User: The target is a secreted protein from caridean shrimp, possibly just one domain of it: MKPATLFVVFLCLMGASAQRRRTLESYFDSRKNIEKLIDCFVGVQACTAVEQKIKDQAIATMSNFGQCPVTHCKTQKEREDMQKSMQLLQTKYPDLWNRLVGALILGIDFGRK

The starting binder is a nanobody: EVQLAESGGGLVEPGGSLRLSCAASGRNVDFPLMGWGRQAPGKQRELVATIRGDTPRKYVDSVKGRFTISRDNAKNTVYLQMNSLKPEDTAVYYCNALYQRDGLVFTDSWGQGTQVTVSS

Where does it sit?

Model: On a largely hydrophobic patch of helices and loops that includes target Met62, Phe65, Trp97, Asn98, Val101, Ile105 and Leu106. Numbering is sequential along each chain, with no antibody scheme. All structures and outcomes here are computed from modelled interfaces, not measured. Each mutant is compared with the reference, the best design so far.

User: What do the binder replacements R57H, L98Y and V105I do?

Model: In CDR2, Arg57 hydrogen-bonds to the backbone of target Leu104 and Ile105. In CDR3, Leu98 rests on target Val101 and Leu106, and Val105 on target Pro94 and Trp97. Predicted affinity is much higher, making this the reference. The pose shifts: Tyr98 hydrogen-bonds to target Met62's backbone and reaches Phe65, while binder Ile105 takes over backbone bonds to target Trp97 and Asn98. These gains probably outweigh Arg57's lost bonds.

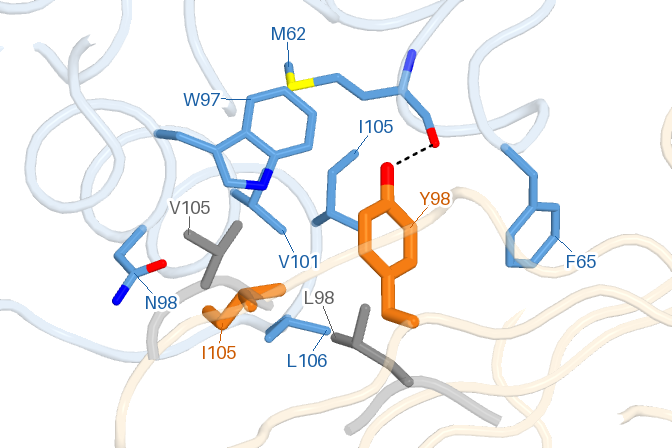
V105I and L98Y near target Met62, Phe65 and Trp97, with old side chains gray, new ones orange and target residues blue. Here and below, any dashes link polar atoms that lie close in one sampled model; the description keeps to bonds found in a majority of the models.

User: And G35A, A97D and G103S?

Model: Binder Gly35 and Ala97 graze target Phe65, and Gly103's backbone bonds to target Asn98. The predicted effect is strongly negative. No reliable pose emerges; added bulk or charge beside the ring may be responsible.

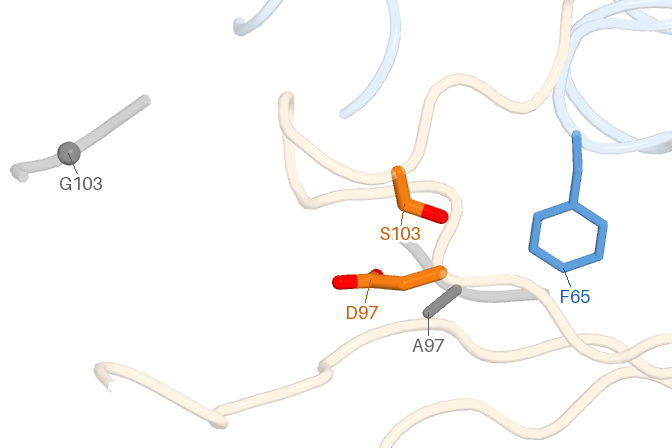
G103S and A97D overlaid on the earlier pose, with target Phe65.

User: What about T50I, R52G and G103L?

Model: In CDR2, Thr50 lies against target Phe65, while Arg52 bonds to target Ile105's backbone and covers Leu106. Gly103 bonds to target Asn98. This mutant is far less likely to bind, by the model. Its placement is uncertain, but glycine cannot supply arginine's side-chain bond.

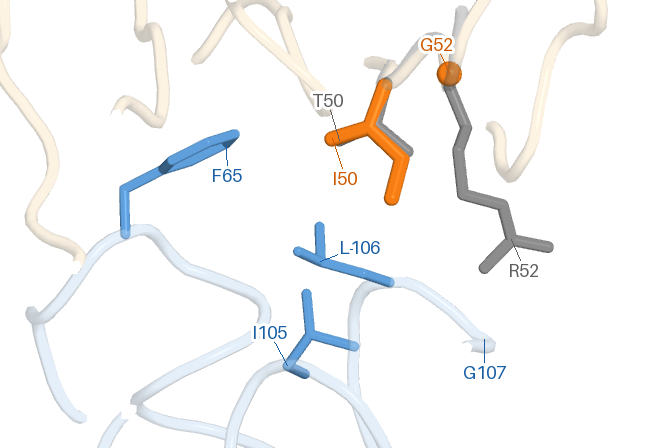
R52G and T50I overlaid on the earlier pose, near target Phe65, Ile105 and Leu106.

User: Suppose R52T comes with N96I?

Model: Arg52 holds target Ile105 and Leu106, and Asn96 in CDR3 meets target Phe65. Predicted affinity is much lower, again without a dependable pose. Threonine may be too short to stand in for arginine.

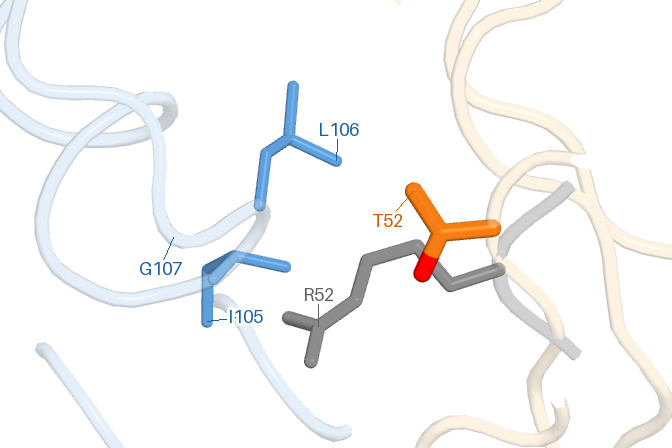
R52T beside target Ile105, Leu106 and Gly107.

User: How about L104I and T107M in CDR3?

Model: Leu104 brushes target Pro94 and Asn98; Thr107 brushes target Phe65, Gln90 and Trp97. The predicted effect is positive, and both are kept. Ile104 stays marginal, but Met107 settles against target Phe65, Gly66 and Trp97. Its long, flexible side chain plausibly fills space between the aromatic rings.

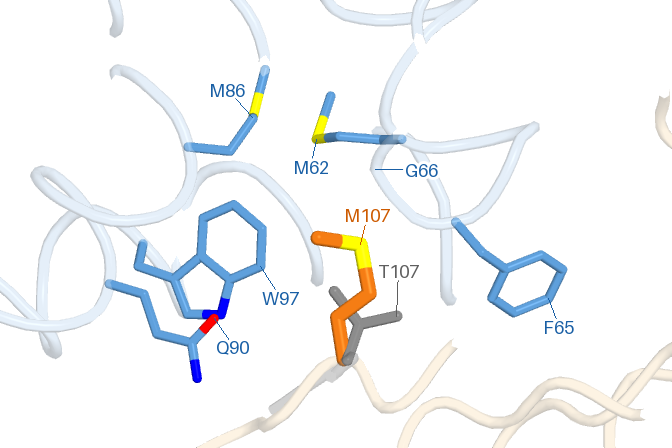
T107M among target Phe65, Gly66 and Trp97.

User: What happens with A97D and F106L?

Model: Binder Ala97 skims target Phe65, and binder Phe106 has no lasting contact. Predicted affinity is lower. Asp97 still skims the ring, and binder Leu106 just reaches target Gln90. A carboxylate may be poorly accommodated beside a nonpolar surface.

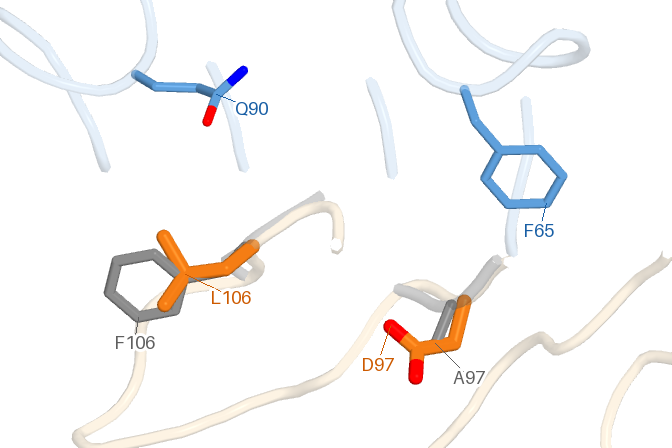
A97D and F106L with target Phe65 and Gln90.

User: And N96L, Y98W and S109G?

Model: Asn96 and, faintly, Ser109 touch target Phe65. Tyr98 bonds to target Met62 and contacts Phe65, Val101, Ile105 and Leu106. By the model, the mutant is less likely to bind. Leu96 stays on the ring, Gly109 loses touch, and Trp98 keeps the bond while adding target Trp97. However, framework Gln44 and Leu47 lose hydrogen bonds, so the extra bulk may unsettle the fit.

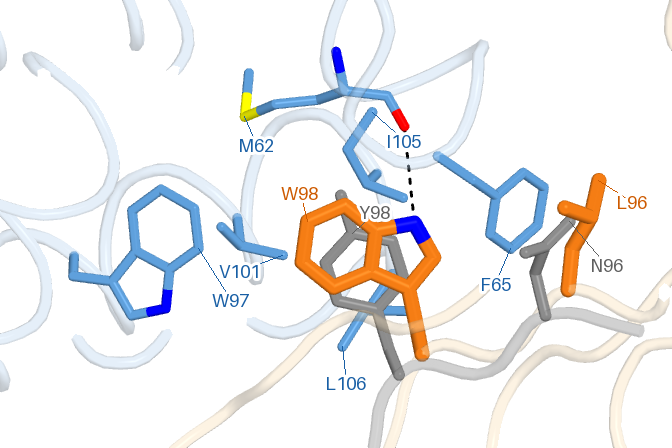
Y98W and N96L near target Met62, Phe65 and Trp97.

User: What if N96L comes with Y98L and I104L?

Model: Asn96 meets target Phe65, Tyr98 spans target Met62 to Leu106, and Ile104 grazes target Asn98. Predicted affinity is far lower. Positions 96 and 104 keep their partners, but Leu98 retains only target Phe65 and Leu106. Losing tyrosine's reach and hydrogen bond is a likely cost.

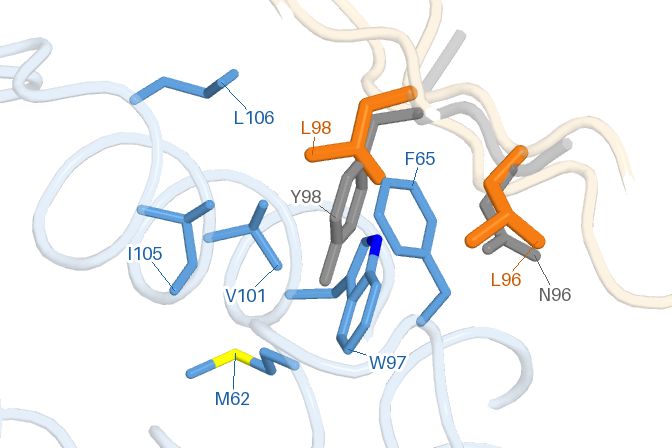
Y98L and N96L near target Met62, Phe65 and Leu106.

User: How do N96V, I105L and M107F fare?

Model: Asn96 touches target Phe65, and Met107 touches Phe65, Gly66 and Trp97. Binder Ile105 bonds to target Trp97 and Asn98 and leans on Leu106 and Phe110. The predicted effect is strongly negative. All three positions keep their partners and Leu105 adds some, so local contacts don't explain it, though binder Leu47, Thr50 and Tyr98 lose contacts.

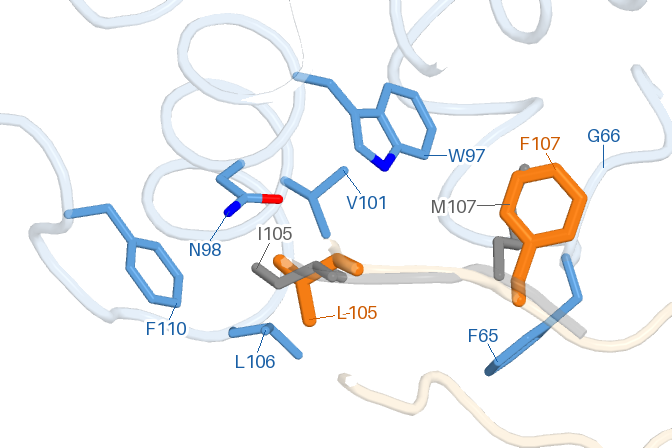
I105L and M107F near target Phe65, Trp97 and Asn98.

User: What about L33K and Q100E?

Model: Leu33 in CDR1 nestles against target Phe65, Ile105 and Leu106; Gln100 brushes target Phe110. Binding is much less likely, by the model. Lys33 loses Phe65, and Glu100 makes no stable contact. Charge probably suits this oily patch poorly.

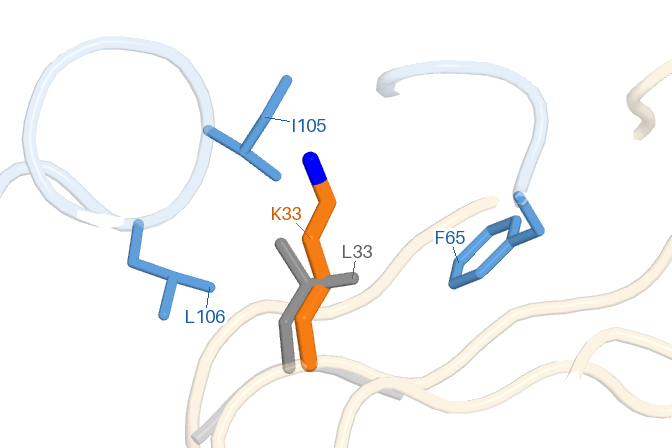
L33K beside target Phe65, Ile105 and Leu106.

User: And N96F with S109M?

Model: Asn96 rests on target Phe65, which Ser109 only skims. Predicted affinity is much lower. Phe96 meets the ring and Met109 does not, while binder Leu33 and Thr50 lose it. The larger residue at 96 may displace those neighbors.

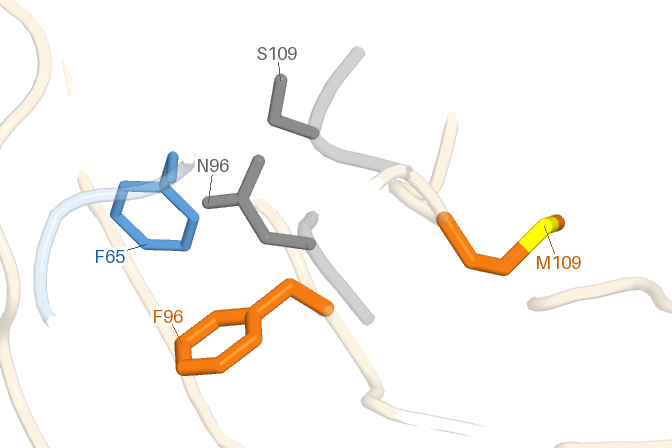
N96F and S109M with target Phe65.

User: What do Q100R, G103N and F106R do?

Model: Gln100 grazes target Phe110, Gly103 bonds to target Asn98, and binder Phe106 has no regular partner. The mutant is more likely to bind, by the model, and becomes the reference. Arg100 brushes target Ile108 and Phe110, Asn103 keeps the backbone bond, and Arg106 remains free. Such similar contacts leave the gain unexplained.

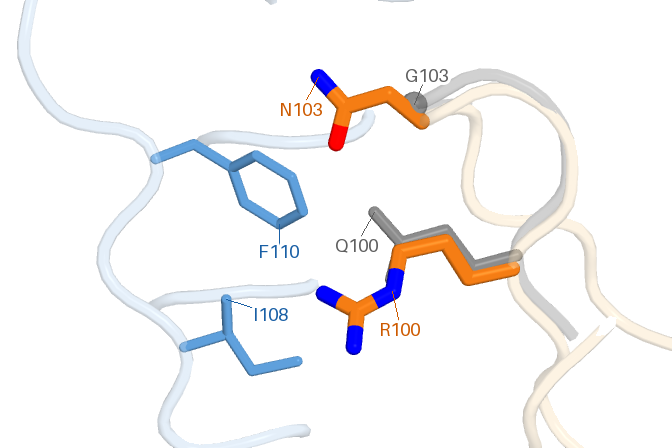
G103N and Q100R with target Ile108 and Phe110.

User: How about L33I and D108N?

Model: Leu33 lies on target Phe65 and Leu106, while Asp108 makes no steady contact. The predicted effect is strongly negative. Asn108 is also unengaged, and Ile33 merely grazes target Ile105. Branching nearer the backbone may spoil the fit despite equal size.

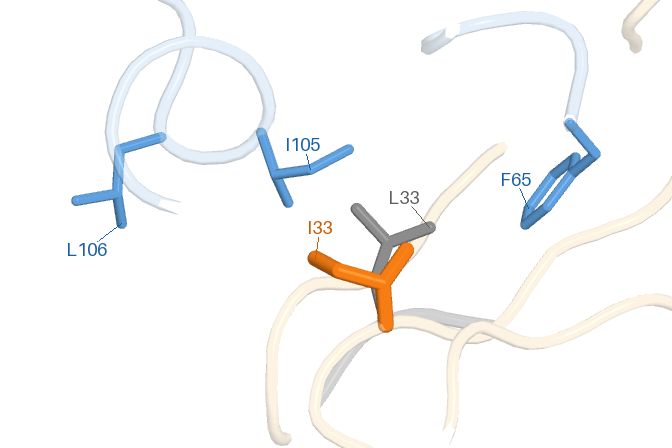
L33I near target Phe65, Ile105 and Leu106.

User: And N96P with Y98F?

Model: Both old residues contact target Phe65, and Tyr98 also bonds to target Met62. Predicted affinity is far lower. Both new residues keep their nonpolar contacts, but phenylalanine lacks the hydroxyl for that bond. Proline could also distort the start of CDR3.

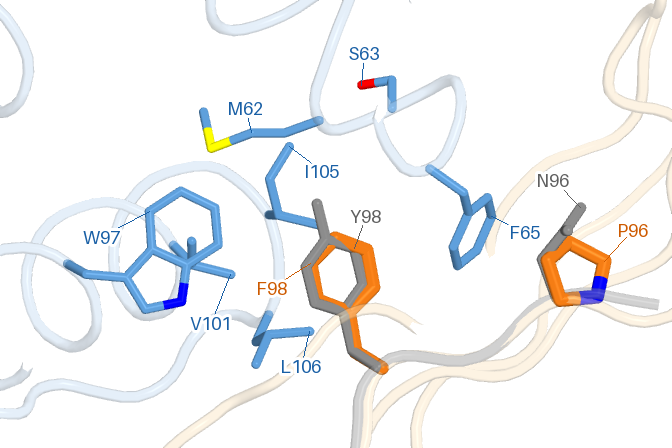
Y98F and N96P near target Met62 and Phe65.

User: What about R52H, R100S and I105V?

Model: Arg52 bonds to target Ile105, Arg100 skims target Ile108 and Phe110, and binder Ile105 covers target Val101 and its neighbors. The model rates binding less likely. His52 loses the bond, Ser100 loses contact, and Val105 gives up target Val101. The shorter side chains seem to lack reach.

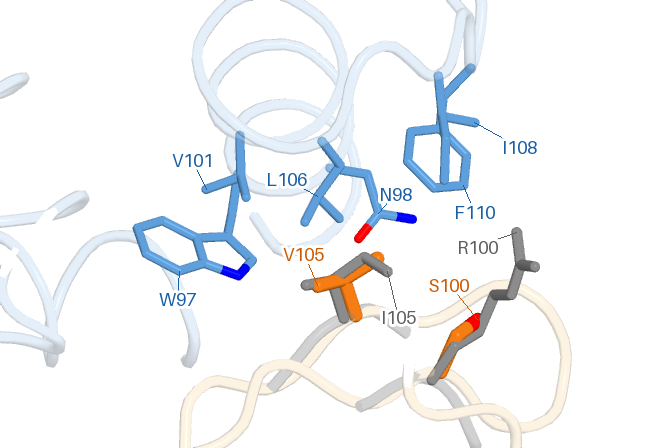
I105V and R100S near target Val101, Ile108 and Phe110.

User: What comes of R106H and D108G?

Model: Neither old binder residue touches the target consistently. Predicted affinity is higher, so both join the reference. The new residues make no steady contact either; an effect on CDR3's shape is possible, but the contacts give no explanation.

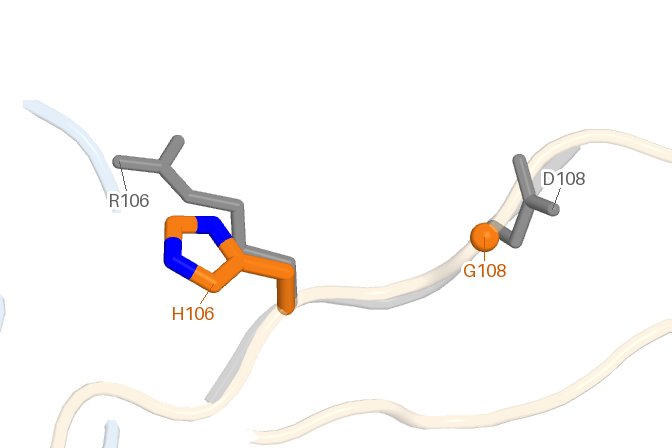
D108G and R106H, with no target residue close enough to draw.

User: And N96G with R100L?

Model: Asn96 sits against target Phe65; Arg100 brushes target Ile108 and Phe110. The predicted effect is negative. Leu100 gains a firmer contact with Phe110, but Gly96 hardly reaches Phe65, perhaps leaving a gap.

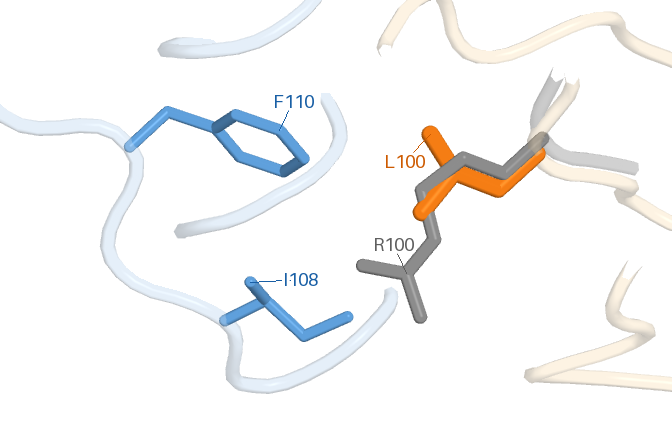
R100L beside target Ile108 and Phe110.

User: How do T50N, R100F and N103W fare?

Model: Thr50 touches target Phe65, Arg100 skims target Ile108 and Phe110, and Asn103 bonds to target Asn98. Predicted affinity is lower. Phe100 rests on Phe110 and Trp103 keeps the bond, but Asn50 leaves Phe65 and only grazes target Ser63. That loss may outweigh the gain at the edge.

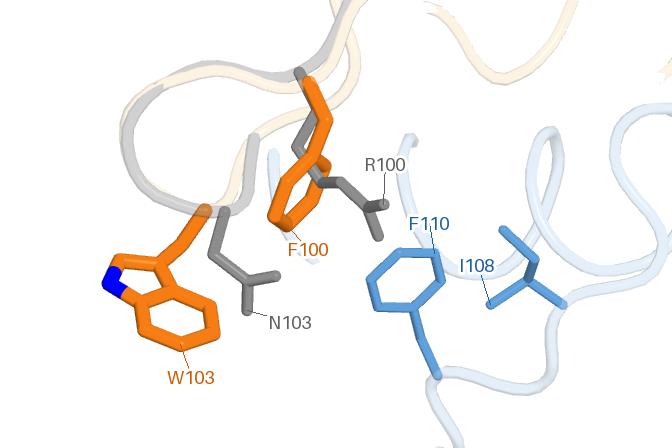
N103W and R100F with target Ile108 and Phe110.

User: What about L33V and R52P?

Model: Leu33 contacts target Phe65 and Leu106, and Arg52 bonds to target Ile105. By the model, this mutant is far less likely to bind. Both new residues touch target Leu106, but Val33 misses Phe65 and Pro52 cannot donate the bond. Both losses probably matter.

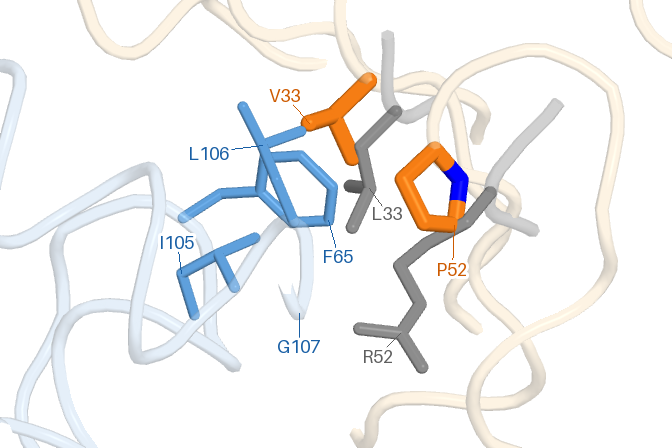
L33V and R52P near target Phe65, Ile105 and Leu106.

User: Which design comes out best overall?

Model: The one carrying R57H, L98Y, Q100R, G103N, L104I, V105I, F106H, T107M and D108G. Its modelled interface is confident, and its predicted affinity is much higher than the starting design's: EVQLAESGGGLVEPGGSLRLSCAASGRNVDFPLMGWGRQAPGKQRELVATIRGDTPHKYVDSVKGRFTISRDNAKNTVYLQMNSLKPEDTAVYYCNAYYRRDNIIHMGSWGQGTQVTVSS

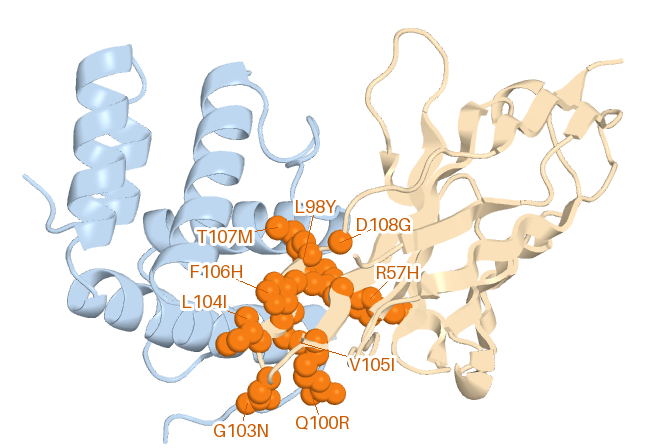
The final complex, target pale blue and binder pale orange, with side chains that differ from the start as orange spheres.

User: So what does this target want from a binder?

Model: The predictions favor close-fitting cover of its hydrophobic patch, secured by hydrogen bonds involving backbone atoms. Since replacements come in groups, each position's preference is an inference.

Target Phe65 is the hub, surrounded by binder Leu33, Thr50, Asn96, Tyr98, Met107 and Trp110. Position 98 favors an aromatic ring with a hydroxyl that reaches target Met62's backbone. Position 107 suits a long, flexible nonpolar chain between target Phe65 and Trp97. Position 33 favors leucine's particular shape, and 50 and 96 their modest polar residues. Arg52 supplies a long hydrogen-bond donor for target Ile105's backbone. Binder Ile105 covers target Val101, Leu106 and Phe110, while the backbone at binder 103 and 105 ties CDR3 to the helix bearing target Trp97 and Asn98.

The predictions argue against charge at binder 33 or 97, shortening Arg52, and swapping out Asn96 or Tyr98. Extra hydrophobic contact is not enough by itself: mutants that gain it at position 100 while loosening their hold on target Phe65 have lower predicted affinity.